A nanobody against a four-helix bundle protein

The surface this nanobody covers is built from helices, with aromatic and aliphatic side chains lying among charged and polar ones. It belongs to a four-helix bundle protein from an Omnitrophica bacterium, and the sequence used may be one domain of that protein.

Target sequence: MQEASYKKLIAYQKSFDLVKRVYKLTGSFPKAELYGIVSQIRRASVSVPINIAEGYMRGTKEYRQFLKIALGSSAEVETLLCLSKELNFVSSLEYEKIYGINLEVIDHIHK

Starting nanobody (VHH): EVQLVESGGGLVQAGGSLRLSCVASGITISGNLMAWYRQPPGNERDWVATILLEFSEYADSVKGRFTVSRDNAKNTLYLQMNSLEPEDTATYYCWDGNNNIWGQGTLVTVSS

Structure prediction before any mutation:
């Protein structure tokens, strides 16, 4: 019980870090993308910690449902990061760093 | 000292509206995950709404009727409750998810 609760908190903490890094990263994206890719990736990233927190507060009955939503949002972040790299909005080095953080979030959600 | 203080509760007739406030002191809430919960008499605390940055989520039972918002200049979280029903009767609590701090609650009673 305590260990499962602690692992849920780590996933939340890393997902919050992911949001901060996405906002910092997209701050340098072209202004033409403010309502395009920037809006989409920020929304997806924010959805991750929101659903982790909701699952944590509801207990085990609904926990898995909300974690599935969080995993879907992390997959959306991954897709939009990849697109951002292919459109040259982000360097390969920056991409690899944030991609790795997103994988840590996914890994901790599965724990 | 860090505090969340809810206010704006009271007695209201079904179909009416109320706006709850949660004033934060000792912390800045503008970048935090903030939420409203409610505890109906004799029942468990239920999630109502969450806000982080510009995005919000709602429990199905309140979607379309309740709106969470915040005023960063006043360091205040709001819950606008419209089309109130007797089932909305509860003590409403403000929660800061980043600091895991709860307010003491404000009572909302909806009469038929």
């Amino acid at each position: 019980m305590q260990e499962a609760s602690y692992k849920k908190l780590i996933a939340y903490q890393k997902s919050f870090d992911l949001v901060k890094r996405v906002y910092k990263l997209t701050g340098s994206f072209p202004k033409a993308e403010l309502y395009g890719i920037v809006s989409q990736i920020r929304r997806a990233s924010v959805s991750v910690p929101i659903n982790i927190a909701e699952g944590y507060m509801r207990g085990t009955k609904e926990y898995r449902q909300f974690l599935k939503i969080a995993l879907g949002s992390s997959a959306e972040v991954e897709t939009l990061l990849c697109l951002s790299k292919e459109l040259n909005f982000v360097s390969s080095l920056e991409y690899e760093k944030i991609y790795g953080i997103n994988l840590e979030v996914i890994d901790h959600i599965h724990k | 000292e860090v505090q969340l203080v809810e206010s704006g509760g009271g007695l209201v007739q079904a179909g009416g509206s109320l706006r709850l406030s949660c004033v934060a002191s000792g912390i800045t809430i503008s970048g935090n995950l903030m939420a409203w919960y409610r505890q109906p008499p004799g029942n468990e605390r239920d999630w109502v709404a969450t806000i982080l940055l510009e995005f919000s989520e709602y429990a199905d039972s309140v979607k379309g009727r309740f709106t969470v918002s915040r005023d960063n200049a006043k360091n205040t979280l709001y819950l606008q409750m419209n089309s109130l029903e007797p089932e909305d009767t509860a003590t409403y609590y403000c929660w800061d998810g980043n600091n895991n701090i709860w307010g003491q609650g404000t009572l909302v009673t909806v009469s038929s």

Residues are numbered sequentially along each chain, not by an antibody scheme, and every mutation is in the binder. All structures and outcomes here come from computation, and none is an experimental measurement. The starting design has no reliably modelled position on the target.

The first variant, F55→L in CDR2, is predicted to bind worse than the start. Leucine keeps the position hydrophobic but gives up the aromatic ring. Neither design docks convincingly, so there are no contacts to explain the difference.

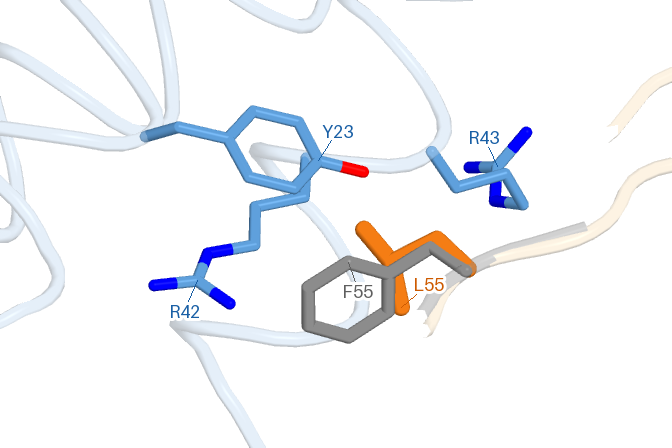
F55→L near target Y23, R42 and R43, with the old binder laid onto the new pose, the old side chain gray, the new one orange and target residues blue. Only one of the repeated predictions is pictured each time, with dashes for its possible hydrogen bonds; a bond that most other predictions lack is treated as absent in the text.

With F55→Q, the modelled interaction also gets weaker. A polar amide replaces the ring, and the placement stays uncertain. The two results together hint that an aromatic side chain suits this position, and F55 stays.

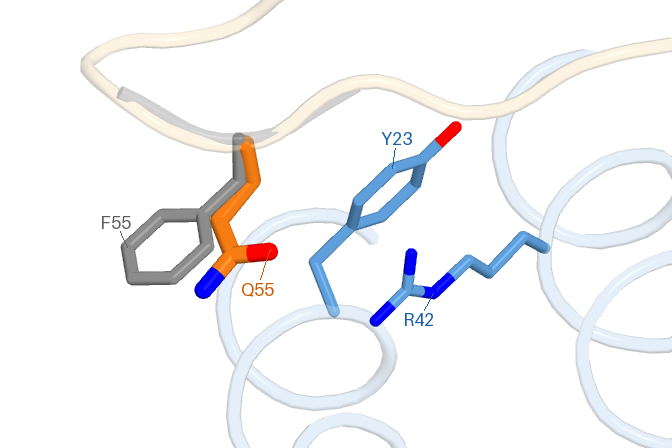
F55→Q near target Y23 and R42, with the old binder laid onto the new pose.

E57→R, also in CDR2, raises predicted affinity. The binder now takes a definite position, with R57 lying against target I50. Arginine's long aliphatic stem can cover a hydrophobic neighbor while its charge stays in solvent, although without an earlier pose to compare, this explanation is tentative. The variant becomes the best design so far.

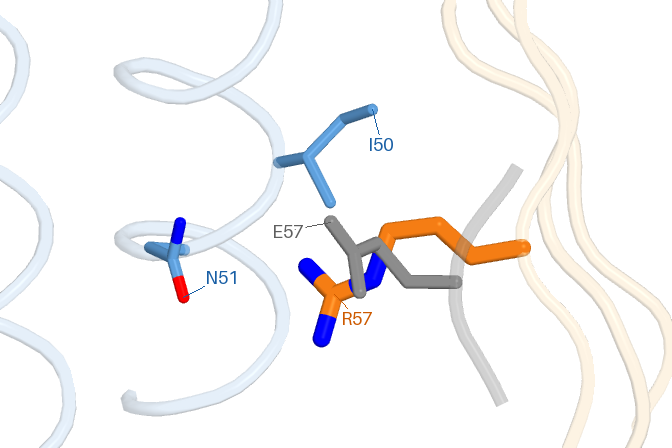
E57→R beside target I50 and N51.

R57→Y gives a far poorer predicted binder. Arginine rested on target I50, whereas with tyrosine the binder no longer settles anywhere with confidence. A rigid ring may be unable to follow the path of a flexible chain across this surface.

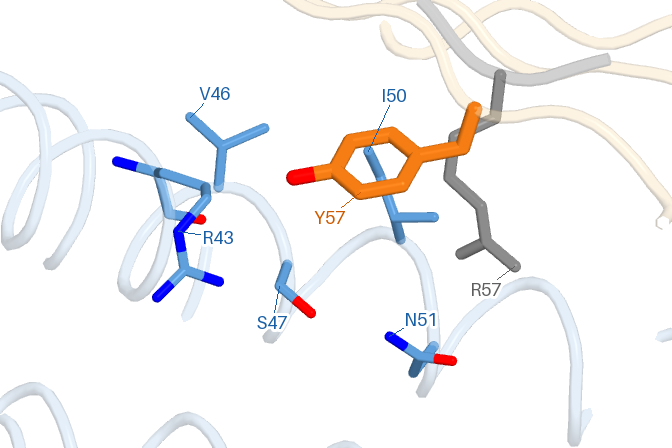
R57→Y among target R43, V46, S47, I50 and N51.

N100→F in CDR3 makes the modelled interaction much stronger. Asparagine formed a hydrogen bond with target Y56, and phenylalanine instead nestles against target L9 and Y12, a leucine and a ring well suited to an aromatic partner.

The neighbors adjust too. The hydrogen bond to target Y12 passes from binder N98 to the backbone of G97, binder L33 shifts from target Y12 to F16, and binder L52 loses touch with F16. Burying nonpolar surface seems to be worth more here than the original polar contact. The best design so far now carries R57 and F100.

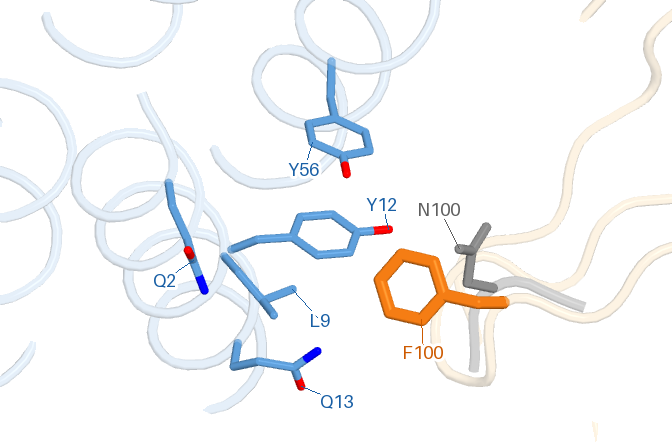
N100→F with target Q2, L9, Y12, Q13 and Y56.

The pair L52→Q/G97→W, in CDR2 and CDR3, is predicted to be highly damaging. Before, L52 sat against target V46 and I50 and the G97 backbone bonded to target Y12; afterwards there is no dependable pose. Glutamine brings polarity to a greasy patch, and tryptophan adds bulk where the backbone approaches the target closely. Either could be responsible.

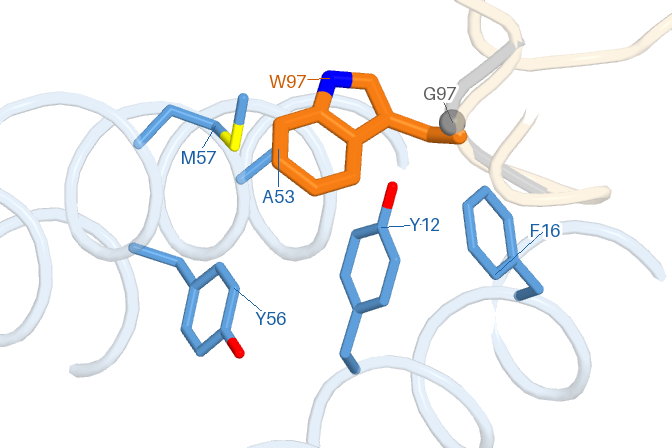
G97→W near target Y12, F16, A53, Y56 and M57, with the variant laid onto the earlier design's pose.

Predicted affinity falls sharply with L53→G in CDR2. Leucine leaned on the ring of target Y23, and the glycine variant has no clear docking position. Removing the side chain probably costs both that hydrophobic contact and some stiffness in the loop.

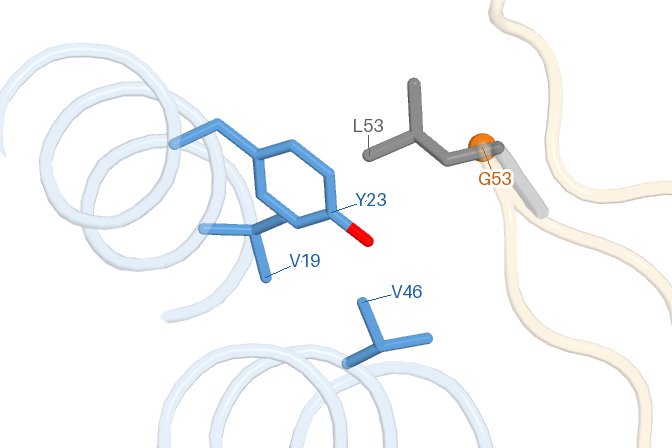
L53→G near target V19, Y23 and V46.

R57→E, which restores the starting residue, is predicted to bind much worse. Glutamate still touches target I50, as arginine did, and binder L33 and L52 even regain their contacts with target Y12 and F16, respectively. The contacts do not account for the drop, and R57 stays.

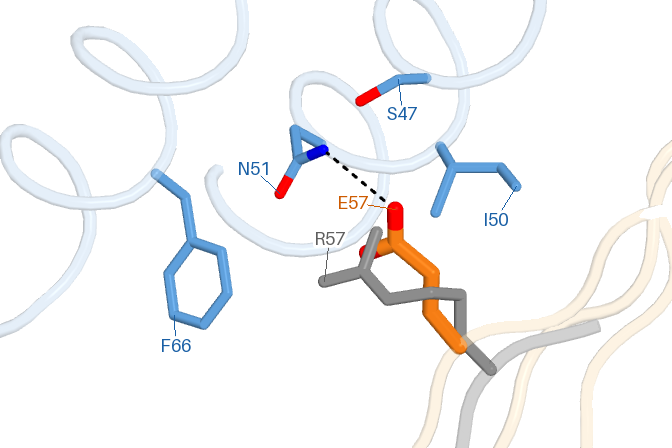
R57→E with target S47, I50, N51 and F66.

L33→V in CDR1 greatly weakens the modelled interaction. Leucine reached target F16, P49 and I50, and with valine the binding position becomes uncertain. Valine is also hydrophobic, but it is shorter and branches next to the backbone, so it may fail to span these residues.

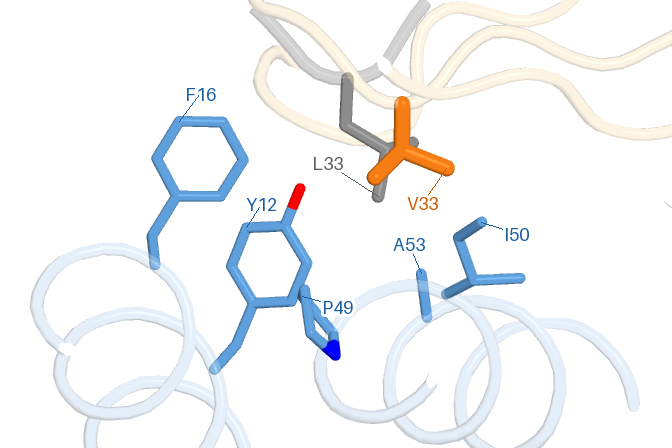
L33→V facing target Y12, F16, P49, I50 and A53.

L53→F/E54→M, a double change in CDR2, yields a much poorer predicted binder. Binder L53 lay against target Y23, which binder E54 only grazed, and the variant cannot be placed with confidence. Both replacements are hydrophobic, so extra nonpolar surface is apparently not enough. The larger ring and the lost charge cannot be judged separately.

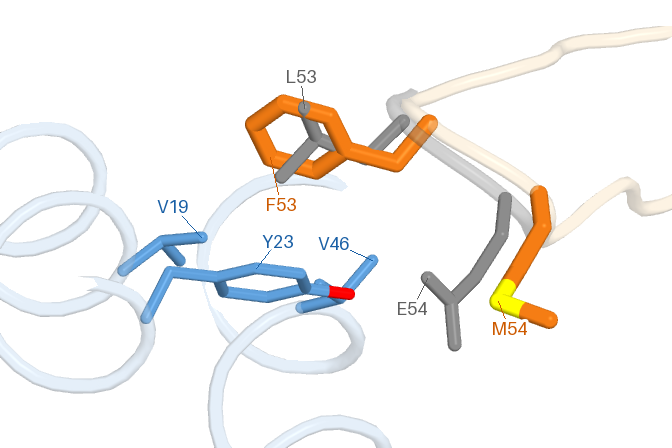
L53→F/E54→M near target V19, Y23 and V46.

N98→R in CDR3 is predicted to be tolerated, with essentially no change. Asparagine and arginine both lie against target F16, which suggests that this contact depends little on the tip of the side chain. With nothing gained, N98 is kept.

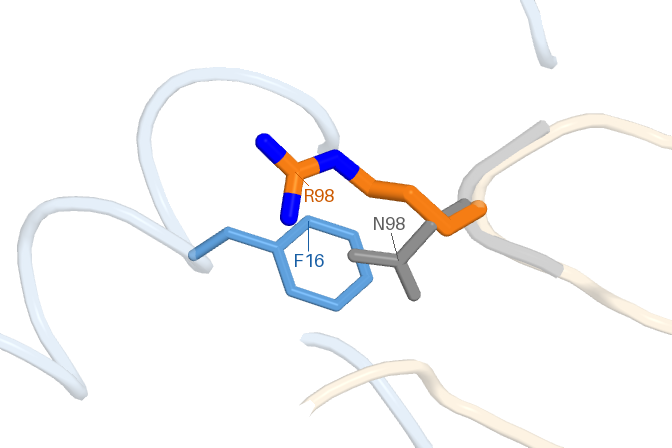
N98→R beside target F16.

With L33→W, predicted affinity drops steeply. The leucine contacts with target F16, P49 and I50 give way to an unresolved pose. The indole may be too large for the space between the two proteins.

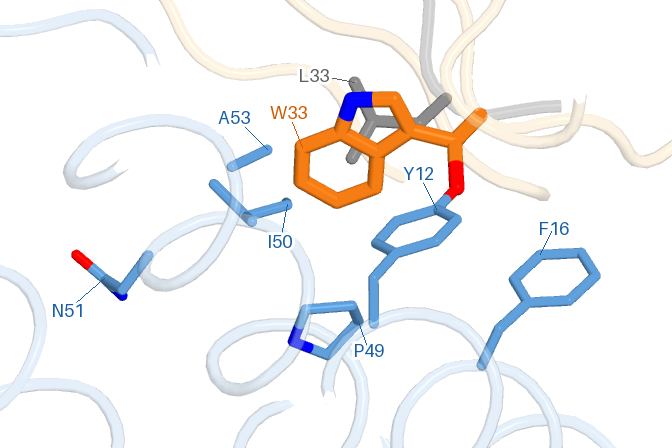
L33→W among target Y12, F16, P49, I50, N51 and A53.

L33→F is likewise predicted to bind far worse. Even this smaller ring, in place of the leucine that met target F16, P49 and I50, leaves the binder without a stable placement. Since valine, tryptophan and phenylalanine all fare badly, the site appears to select for leucine's size and shape as well as its hydrophobicity.

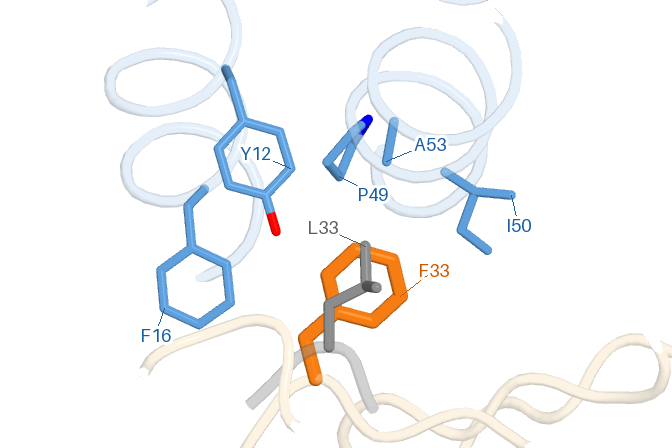
L33→F among target Y12, F16, P49, I50 and A53.

The modelled interaction gets much weaker with L52→D. Leucine covered target V46 and I50, and the aspartate variant finds no convincing position. A carboxylate pressed against these aliphatic residues would shed water without gaining a polar partner, a likely reason for the loss.

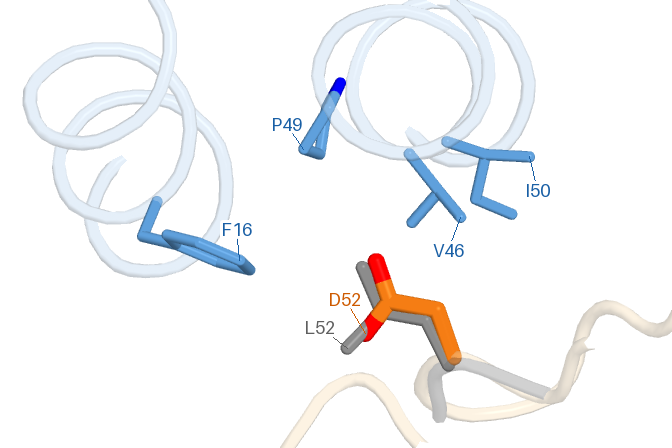
L52→D near target F16, V46, P49 and I50, with the variant laid onto the earlier design's pose.

G31→D/R57→E, in CDR1 and CDR2, is predicted to be advantageous. Position 31 makes no lasting contact with the target as either glycine or aspartate. Binder E57 keeps the contact arginine had with target I50 and adds a hydrogen bond to target N51. Elsewhere, framework Y37 gains a hydrogen bond to target E54, and binder L52 reaches target F16.

R57→E alone was strongly unfavorable on the same background, so D31 changes how glutamate fares. It may act indirectly, perhaps by shaping CDR1, but the contacts do not show how, and G31→D is untested by itself. The best design so far now has D31, E57 and F100.

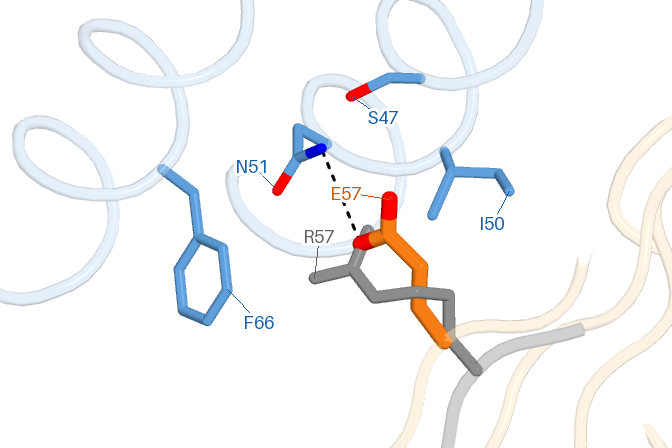
R57→E, from the G31→D/R57→E variant, with target S47, I50, N51 and F66.

F55→W is predicted to bind much worse. In the best design so far, F55 lies against target R42, R43 and V46, where a flat ring can rest on arginine stems and a valine. With tryptophan the pose becomes unreliable. Alongside the earlier leucine and glutamine results, this suggests a preference for a ring of phenylalanine's size.

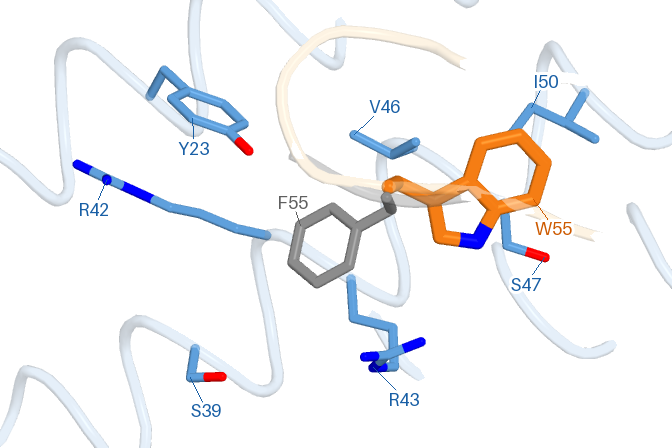
F55→W near target Y23, S39, R42, R43, V46, S47 and I50, with the variant laid onto the earlier design's pose.

L53→I lowers predicted affinity. Isoleucine still meets target Y23, and binder L52 picks up a contact with target P49, so no lost contact explains the decline. Branching closer to the backbone may fit the loop or the tyrosine less well.

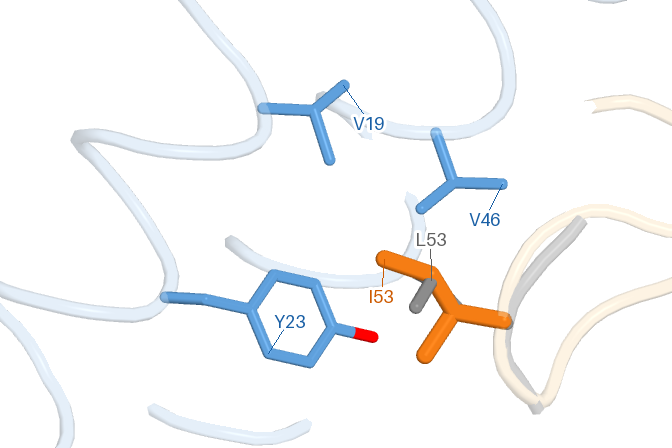
L53→I with target V19, Y23 and V46.

L52→M/L53→I is a far poorer predicted binder. L52 touched target F16, V46 and I50 and L53 touched target Y23, but the variant has no trustworthy pose. Because L53→I alone cost less and stayed docked, methionine probably adds to the damage, perhaps by filling the patch less snugly than a branched leucine.

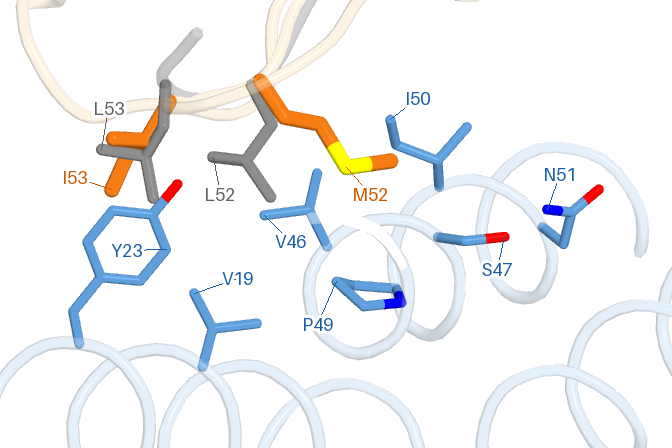
L52→M/L53→I near target V19, Y23, V46, S47, P49, I50 and N51, with the variant laid onto the earlier design's pose.

With L52→Q/E57→F, the modelled interaction weakens greatly. The binder adopts a different pose, in which Q52 touches only target I50, without leucine's contacts with F16 and V46. F57 lies against target V19 and V46, in place of glutamate's contact with I50 and hydrogen bond to N51. Neither mutation can be blamed alone, although the result fits earlier losses with polar residues at 52 and a ring at 57.

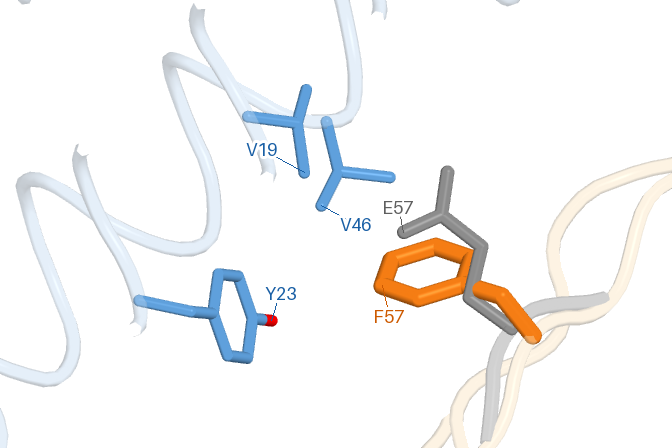
E57→F near target V19, Y23 and V46, with the old binder laid onto the new pose.

The best design overall is the one reached with G31→D/R57→E. Position 57 has returned to its starting glutamate, so the net change is G31→D/N100→F. This design is predicted to bind far better than the start, and its interface is modelled with moderate confidence.

Final nanobody: EVQLVESGGGLVQAGGSLRLSCVASGITISDNLMAWYRQPPGNERDWVATILLEFSEYADSVKGRFTVSRDNAKNTLYLQMNSLEPEDTATYYCWDGNNFIWGQGTLVTVSS

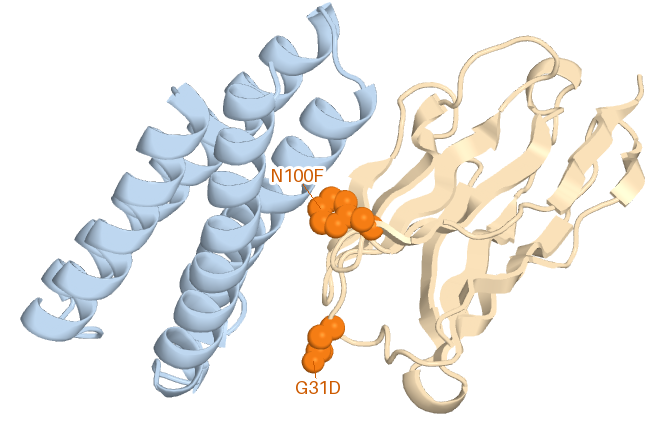
The whole final complex, with the target pale blue, the binder pale orange and the side chains that differ from the start as orange spheres.

On this target, the predictions favor closely fitted hydrophobic side chains. Binder L33 covers target Y12, F16, P49 and I50, binder L52 covers F16, V46 and I50, and binder L53 meets Y23, with leucine preferred over every alternative tried at each position. Phenylalanine is favored at binder 55, against target R42, R43 and V46, and at binder 100, against target L9 and Y12, where it brings the clearest gain from a single mutation. Binder W95 against target A53 and M57, W102 against M57, and T50 against I50 extend the contact surface, though they are untested by mutation.

Hydrogen bonds complete the modelled interface, running from the binder's G97 backbone to target Y12, from framework Y37 and W47 to target E54, and from binder E57 to target N51. Position 57 does best with a flexible charged side chain, arginine in the designs with G31 or, better still, glutamate paired with D31. Position 98 accepts asparagine or arginine.

The predictions argue against shrinking or enlarging L33, putting polar or charged residues at 52, trimming or reshaping L53, replacing F55 with leucine, glutamine or tryptophan, and placing an aromatic ring at 57. Bulk at 97 is also suspect, though it was tried only alongside another mutation.